Side-chain changes in a minibinder against Corallincola phosphohistidine phosphatase

The target was a phosphohistidine phosphatase from Corallincola, possibly a single domain of the full protein. The binding site was a surface of helices, loops and a short stretch of strand, with both hydrophobic and polar side chains.

Target sequence: MLIRHGKSSWTLDAIGDLLRPLNSRGYSNLDVMVGRNILRDNTPDHICCSHAVRAYSTALGLCHGLSITIDKLSICPWIYTAAADEFLSRMQSYWGDNELIWLIGHYPTLESLVTQLVPNCSVKMPTLCCVLLEYDETSSVWHLLDADCPKSNFVLSQVSE

Starting sequence of the 82-residue binder: RSISEVLEALKEILEYFPDPKLKKIIEVLEERKAKGEDLDEELLKEIYKIISEIENYYLKHILYFVIGLADGGYSYKYKLFN

In silico complex, binder last:
């Protein structure tokens, strides 16, 4: 499960990007998303977030609203810095016995990752957009299974290029 | 990390979490900024003490994370509190 962090304040030049917090709308959208089936029906074995305050606050909000222990949460600074083509190799250490992992990251890297893994799928990921992907070991292909976001009129695009 | 950067982050958090202990942290930081002072070890200890008294578990963890980033050692300090 790929999750873009919640809405944050606009860039403040006097504040480091890592410190930029969620705004009130970001927290309202967390309350919306914890009620959505994409999250409730896909309980994670592990959660990874970047070390940005907005990503961490999103992860905590999801754990709280879905009654997930924070013992499942790892802070992974590489989610903030790595290019999309590094994500699969970086994730290998987390798969072990884990079947479903939530990854809370950033624009544009998460959209690039979806495009890399599911060619011919162009998905915009607004804040708190959730994209569920599954690897088919038989075909060695990734499938986009579901997507949802706080906007009620969000429509999953299978092909938009 | 400057007091100004931390204050801006905490004021944004306060809009959603109107907690009196968070207000106190902001007041302490505003006072030190007005004196032309910056973050130091004594100030950080005072802030961590106030955070430890916060009852809202969610807010407490967010504030530990924010202050830990400003202190430059957020990851190990957060894990010590879990």
């Amino acid at each position: 499960m790929l999750i873009r962090h919640g809405k944050s304040s606009w860039t403040l030049d006097a504040i480091g990007d890592l410190l930029r917090p969620l705004n009130s709308r970001g927290y309202s959208n967390l309350d919306v998303m914890v009620g959505r089936n994409i999250l409730r029906d896909n309980t994670p074995d592990h959660i990874c977030c970047s070390h940005a305050v907005r990503a961490y606050s999103t992860a905590l909000g999801l754990c709280h609203g879905l009654s997930i222990t924070i013992d499942k949460l790892s802070i992974c600074p590489w989610i903030y810095t790595a290019a999309a083509d590094e994500f699969l190799s970086r994730m290998q250490s987390y798969w072990g016995d884990n079947e479903l992992i939530w990854l809370i990251g950033h624009y544009p890297t998460l959209e690039s990752l979806v495009t890399q893994l599911v060619p011919n799928c162009s998905v915009k990921m607004p804040t708190l957009c959730c994209v569920l992907l599954e690897y088919d070991e038989t075909s060695s292909v990734w499938h986009l299974l579901d997507a949802d976001c706080p906007k009620s009129n969000f429509v999953l695009s299978q092909v938009s290029e | 990390r400057s007091i100004s950067e931390v204050l801006e982050a905490l004021k944004e958090i306060l809009e959603y979490f109107p907690d009196p202990k968070l207000k106190k942290i902001i007041e302490v930081l505003e006072e030190r900024k007005a004196k032309g002072e910056d973050l130091d070890e004594e100030l950080l200890k005072e802030i961590y003490k106030i955070i430890s008294e916060i009852e809202n578990y969610y807010l407490k963890h967010i504030l530990y994370f924010v202050i830990g980033l400003a202190d430059g050692g957020y990851s190990y300090k957060y894990k010590l509190f879990n």

All structures and binding effects were computed rather than measured, and they may be mistaken.

The starting binder met the target mainly through its first and fourth helices. The first lay along the target loop from Ala14 to Pro21 and reached Tyr27, while the fourth covered target residues including Leu18, Leu19, Val53, Tyr56 and Leu60. Each variant was made from the best design so far, called the reference, and compared with it.

(1) Asparagine was put in place of Leu80, a residue of the binder's fifth helix with no consistent target contact. The prediction was that binding stayed about the same, and the change was not kept. Asn80 also lay clear of the target, which may explain the tolerance. Elsewhere, binder Glu12 gained a hydrogen bond to target Ser9 without evident benefit.

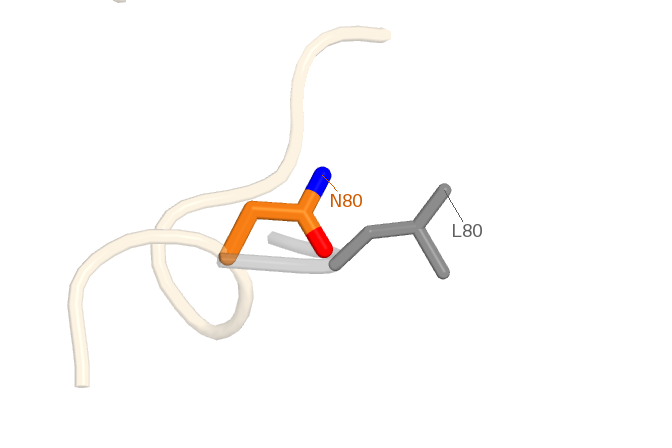
Asparagine (orange) in place of binder Leu80 (gray), with no target residue (blue in the close-ups) near enough to be drawn. These views use one predicted model apiece and draw its polar contacts as dashes; a bond that most other predictions lack is treated as absent in the text.

(2) This variant had leucine in place of Phe17 and serine in place of Phe65. Binder Phe17, in a loop, had touched target Tyr27, and Phe65, in the fourth helix, had rested against target His51, Val53, Tyr56 and Ile75. As modelled, the pair probably impaired binding, and it was dropped. The binder could no longer be placed reliably on the target. A small polar serine may have left a hydrophobic patch uncovered, but the two changes were not separated.

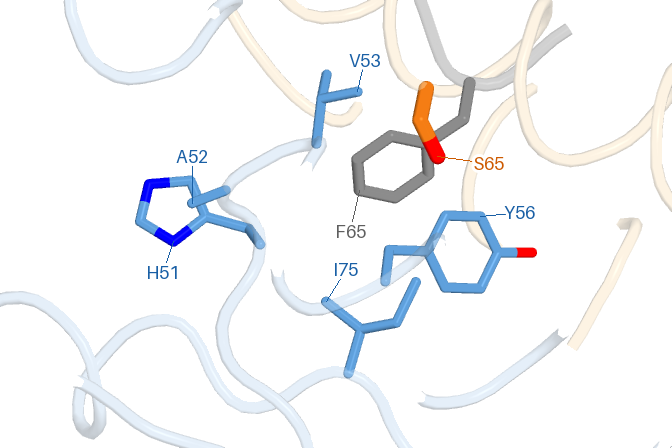
Serine in place of binder Phe65, with target His51, Val53, Tyr56 and Ile75.

(3) Glutamine was put in place of Glu8, which grazed target Leu12 and Ile15 from the first helix, and isoleucine in place of Tyr78, which met target Ile75 from the fifth. The variant was predicted to bind about as tightly as the reference, which was retained. Gln8 lay against target Ile15 and Ile78 still reached Ile75, suggesting that the latter contact did not require an aromatic ring.

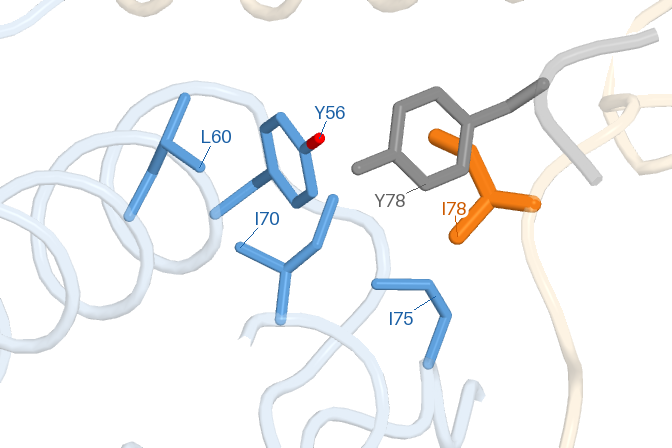
Isoleucine in place of binder Tyr78, with target Tyr56, Leu60, Ile70 and Ile75.

(4) The change was glutamine in place of Glu5, a first-helix residue that touched target Ala14 and Ile15 and hydrogen-bonded to the backbone of Gly16. The computation suggested that binding was essentially unchanged, and Glu5 stayed. Gln5 kept only the contact with target Ile15, so neither the charge nor the hydrogen bond appeared essential.

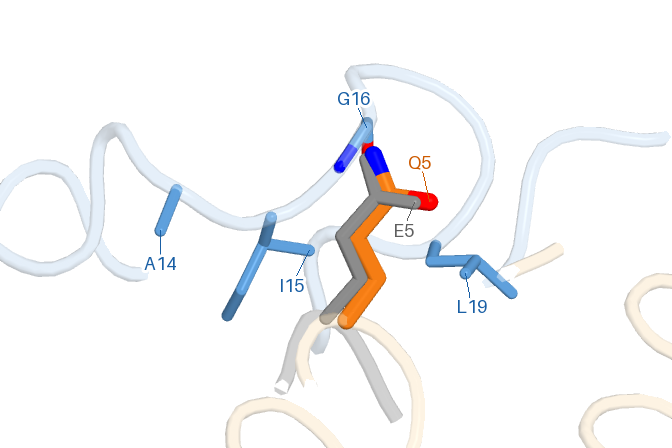
Glutamine in place of binder Glu5, with target Ala14, Ile15, Gly16 and Leu19.

(5) The binder's fourth helix received tyrosine in place of Phe65 and tryptophan in place of Val66. Both original residues touched target Val53, and Phe65 also met His51, Tyr56 and Ile75. In the prediction, the pair probably impaired binding severely, and it was discarded. No dependable arrangement of the complex emerged. Enlarging neighbouring side chains may have crowded the surface around target Val53, although either change could have been responsible.

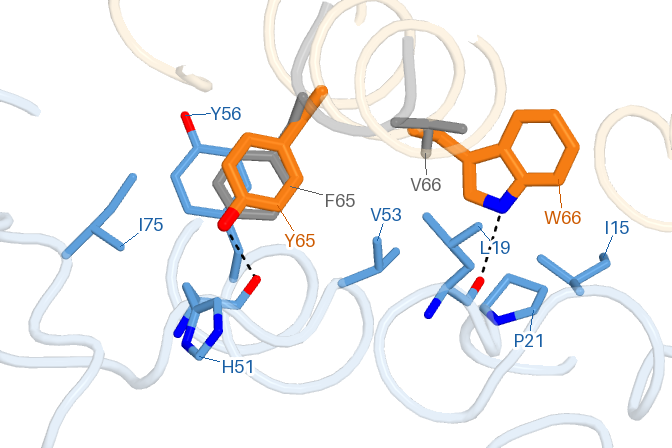
Tyrosine in place of binder Phe65 and tryptophan in place of Val66, with target residues including Leu19, His51, Val53 and Tyr56.

(6) This variant had glutamine in place of Tyr16 and arginine in place of Tyr58. Binder Tyr16, in the first helix, had touched target Tyr27 and hydrogen-bonded to Asp31. Binder Tyr58, in the fourth, had lain against target Tyr27, Leu60 and Gly61 and hydrogen-bonded to the backbone of Ser57 and Gly61. The variant was predicted to bind more tightly and became the reference. Gln16 now met target Ser24 and Tyr27, and Arg58 lay against target His64. Binder His61 also gained contact with target Leu60, and binder Glu12 a hydrogen bond to target Ser9. Exchanging bulky rings for flexible side chains may have let the helices settle better despite the lost hydrogen bonds, but neither change could be credited alone.

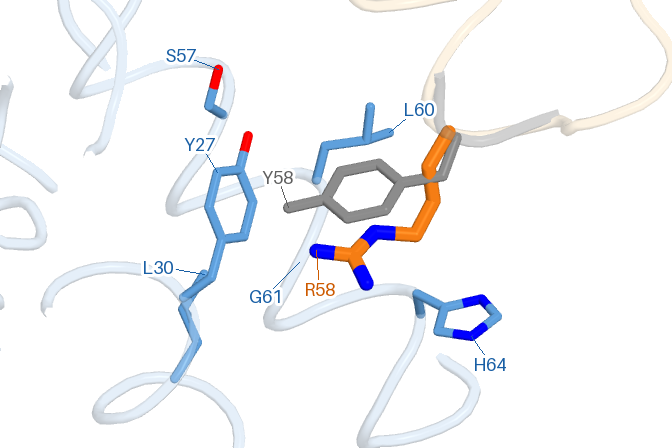
Arginine in place of binder Tyr58, with target Tyr27, Ser57, Leu60, Gly61 and His64.

(7) Glutamate was put in place of Tyr74, a binder loop residue that touched target Pro77 in the new reference. The expectation from modelling was that binding remained much the same, and the change was not adopted. Glu74 had no lasting target contact, which suggested that the ring's contact with the proline had contributed little.

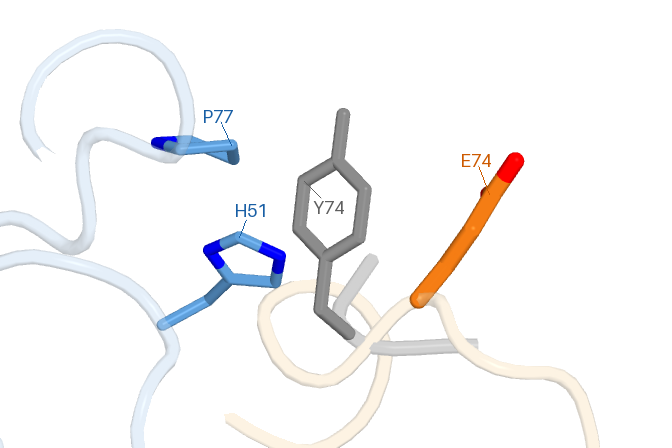
Glutamate in place of binder Tyr74, with target His51 and Pro77.

(8) The change was tyrosine in place of Phe17, the binder loop residue resting on target Tyr27. It probably impaired binding, according to the computation, so Phe17 was retained. Tyr17 still met target Tyr27, and the contacts did not explain the loss. One possibility was that the added hydroxyl was partly shielded from water without gaining a hydrogen-bond partner.

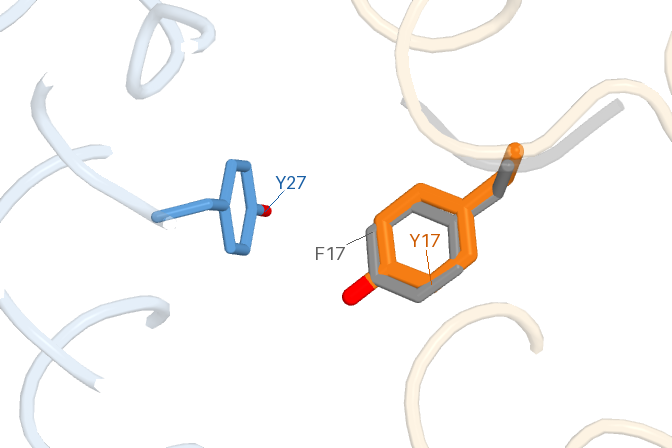
Tyrosine in place of binder Phe17, with target Tyr27.

(9) Tyrosine was put in place of Arg1, at the binder's amino terminus, which had no stable target contact. The variant was predicted to bind less tightly than the reference and was set aside. Tyr1 did reach target Gly16 and Leu19, so added contact was no guarantee of improvement. Losing the positive charge may have mattered, but the cause remained unclear.

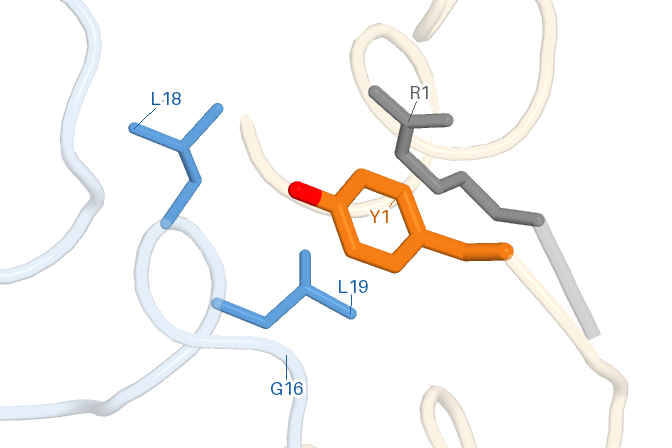
Tyrosine in place of binder Arg1, with target Gly16, Leu18 and Leu19.

(10) This variant had leucine in place of Phe65, whose ring extended from the fourth helix to target His51, Val53, Tyr56 and Ile75. The prediction was that the change strengthened binding, and it was carried forward. Leu65 touched only target Val53 and Tyr56, while binder His61 gained contact with that same tyrosine. Leucine may have preserved hydrophobic cover while letting the helix fit more closely. This reading also fitted the earlier paired variants with polar serine or larger tyrosine here.

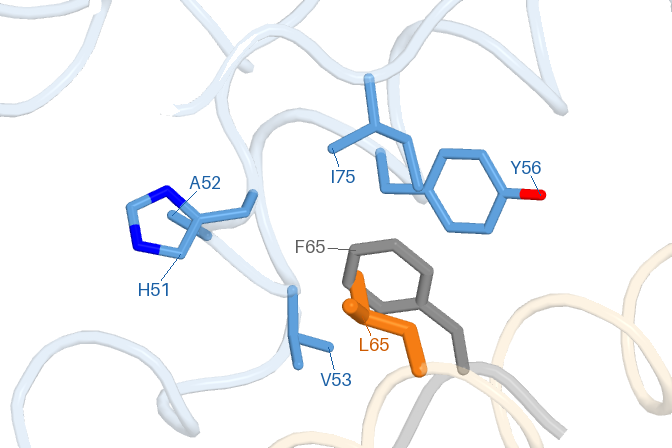
Leucine in place of binder Phe65, with target His51, Val53, Tyr56 and Ile75.

(11) Leucine was put in place of Glu8, which only brushed target Ala14 and Ile15, and serine in place of Ile62, a fourth-helix residue lying against target Ser57 and Leu60. As modelled, the pair probably impaired binding greatly, and neither change was kept. Leu8 touched target Ile15, while Ser62 hydrogen-bonded to target Ser57 but no longer reached Leu60. Lost hydrophobic packing at binder position 62 seemed the likelier cause, although it was not tested alone.

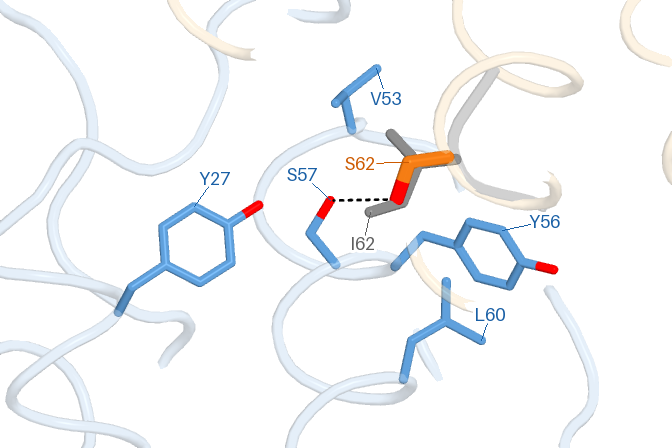
Serine in place of binder Ile62, with target Tyr27, Val53, Tyr56, Ser57 and Leu60.

(12) The change was methionine in place of Ser2, at the start of the binder's first helix and without regular target contact. The variant was computed to bind more tightly and became the reference. Met2 had no consistent contact either, so the interface offered no explanation. An indirect effect on the end of the helix was possible.

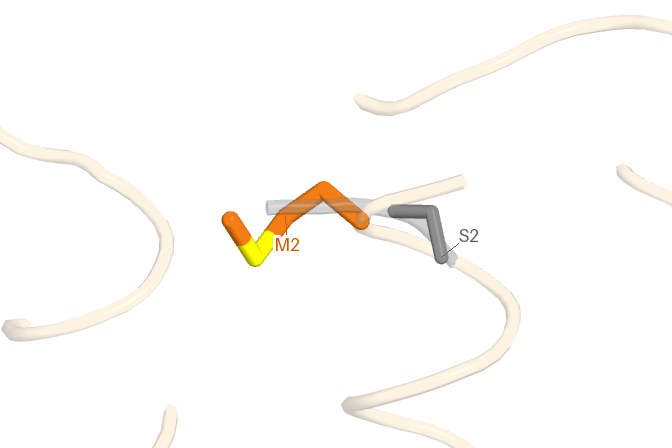
Methionine in place of binder Ser2, with no target residue near enough to be drawn.

(13) Serine was put in place of Gly73, a binder loop residue that did not steadily touch the target. The modelling indicated that binding was about the same, and the reference stood. Ser73 also stayed off the target, and the loop apparently accommodated a small side chain. Binder Glu5 lost its hydrogen bond to the backbone of target Gly16, again suggesting that this bond was dispensable.

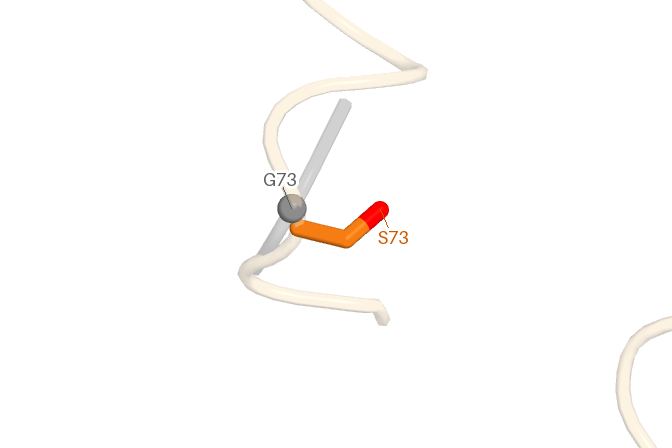
Serine in place of binder Gly73, with no target residue close enough to show.

(14) This variant had aspartate in place of Glu8, which by then had no persistent target contact. The change probably made no difference to predicted binding and was not kept. Asp8 preserved the charge and likewise made no steady contact, consistent with a peripheral position. Elsewhere, binder Leu80 lost a contact with target Ile75 that was present in this reference.

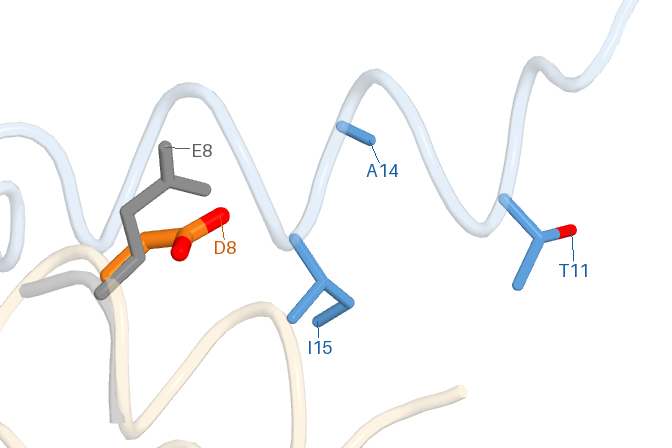
Aspartate in place of binder Glu8, with target Thr11, Ala14 and Ile15.

(15) Leucine was put in place of Phe81, which touched target Ser74 from the binder's fifth helix. The variant was expected to bind about as tightly as the reference, and Phe81 stayed. Leu81 did not maintain the contact, so a ring resting on a small polar side chain had presumably added little.

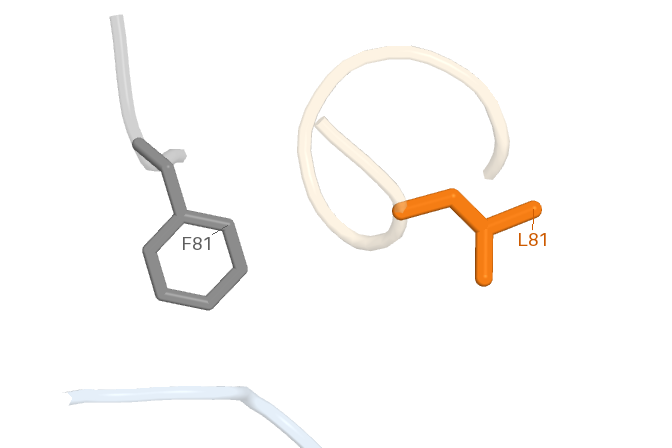
Leucine in place of binder Phe81, with the old binder laid onto the new pose and no target residue near enough to be drawn.

(16) The change was tyrosine in place of Phe81, the same binder residue beside target Ser74. The prediction was that binding remained at a similar level, and the reference was retained. Tyr81 touched target Ile75 instead. Together with the leucine variant, this suggested a loosely constrained edge of the interface.

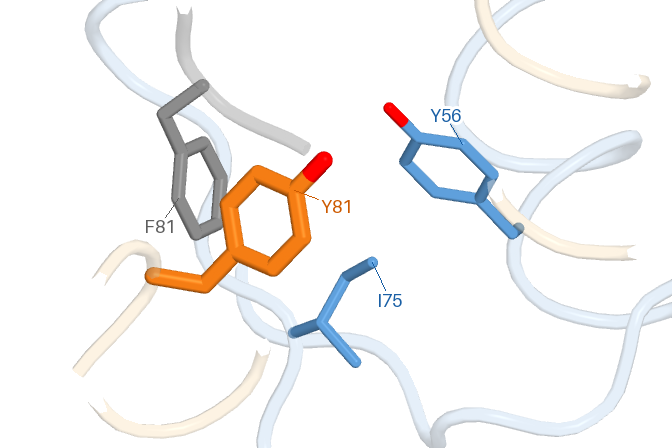
Tyrosine in place of binder Phe81, with the old binder laid onto the new pose and target Tyr56 and Ile75 shown.

(17) This variant had glutamate in place of Lys45, a third-helix residue with no stable target contact, and asparagine in place of Leu80, which now touched target Ile75. As computed, the pair probably made no difference to binding, and it was not adopted. Neither new residue engaged the target. The charge reversal seemed to lie outside the interface, and the leucine contact again appeared expendable.

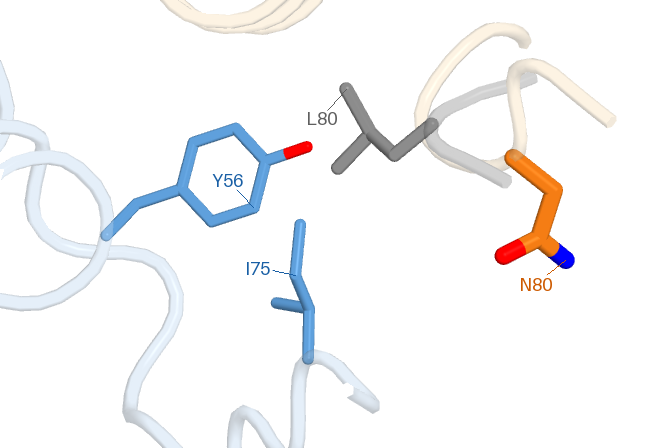
Asparagine in place of binder Leu80, with target Tyr56 and Ile75.

(18) Asparagine was put in place of Gln16, which met target Ser24 and Tyr27 from the binder's first helix. The variant was predicted to bind about as tightly as the reference, and Gln16 was retained. The shorter amide still touched target Tyr27 but not Ser24, implying that the extra reach mattered little.

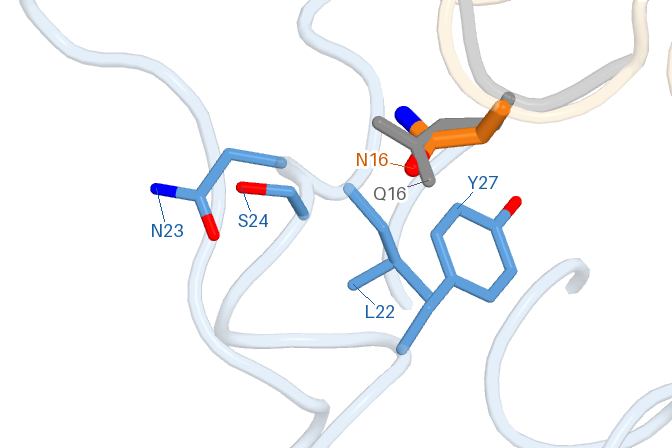
Asparagine in place of binder Gln16, with target Leu22, Asn23, Ser24 and Tyr27.

The best design overall was variant 12, which was predicted to bind far better than the starting binder and had a confidently modelled interface. It carried methionine in place of Ser2, glutamine in place of Tyr16, arginine in place of Tyr58 and leucine in place of Phe65.

Final sequence: RMISEVLEALKEILEQFPDPKLKKIIEVLEERKAKGEDLDEELLKEIYKIISEIENYRLKHILYLVIGLADGGYSYKYKLFN

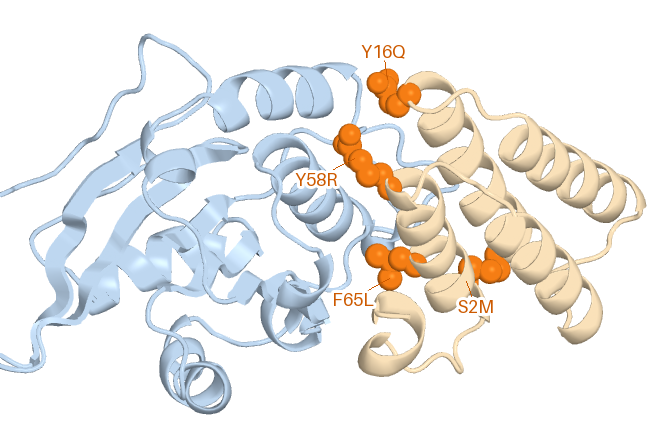
The whole final complex, with the target pale blue, the binder pale orange and the side chains that differ from the start as orange spheres.

Against this target, the predictions favored a helix presenting medium-sized hydrophobic side chains. Binder Ile62 covered target Ser57 and Leu60, binder Leu65 covered target Val53 and Tyr56, binder Val66 also met Val53, and binder Leu69 reached target Leu18 and Leu19. Binder His61 extended this face over target Tyr56, Leu60 and Ile70. Alongside it, binder Glu12 and Ile13 rested on target Pro21, and phenylalanine was preferred to tyrosine at binder position 17, against target Tyr27. The predictions also favored an amide at binder position 16 together with arginine at 58, and methionine at position 2 for reasons the contacts did not reveal.

They disfavored tyrosine at binder position 1, enlarging positions 65 and 66 together, and the paired changes that put serine at 62 or 65. The changes tried at binder positions 5, 45, 73, 74, 78, 80 and 81 were tolerated but brought no predicted gain.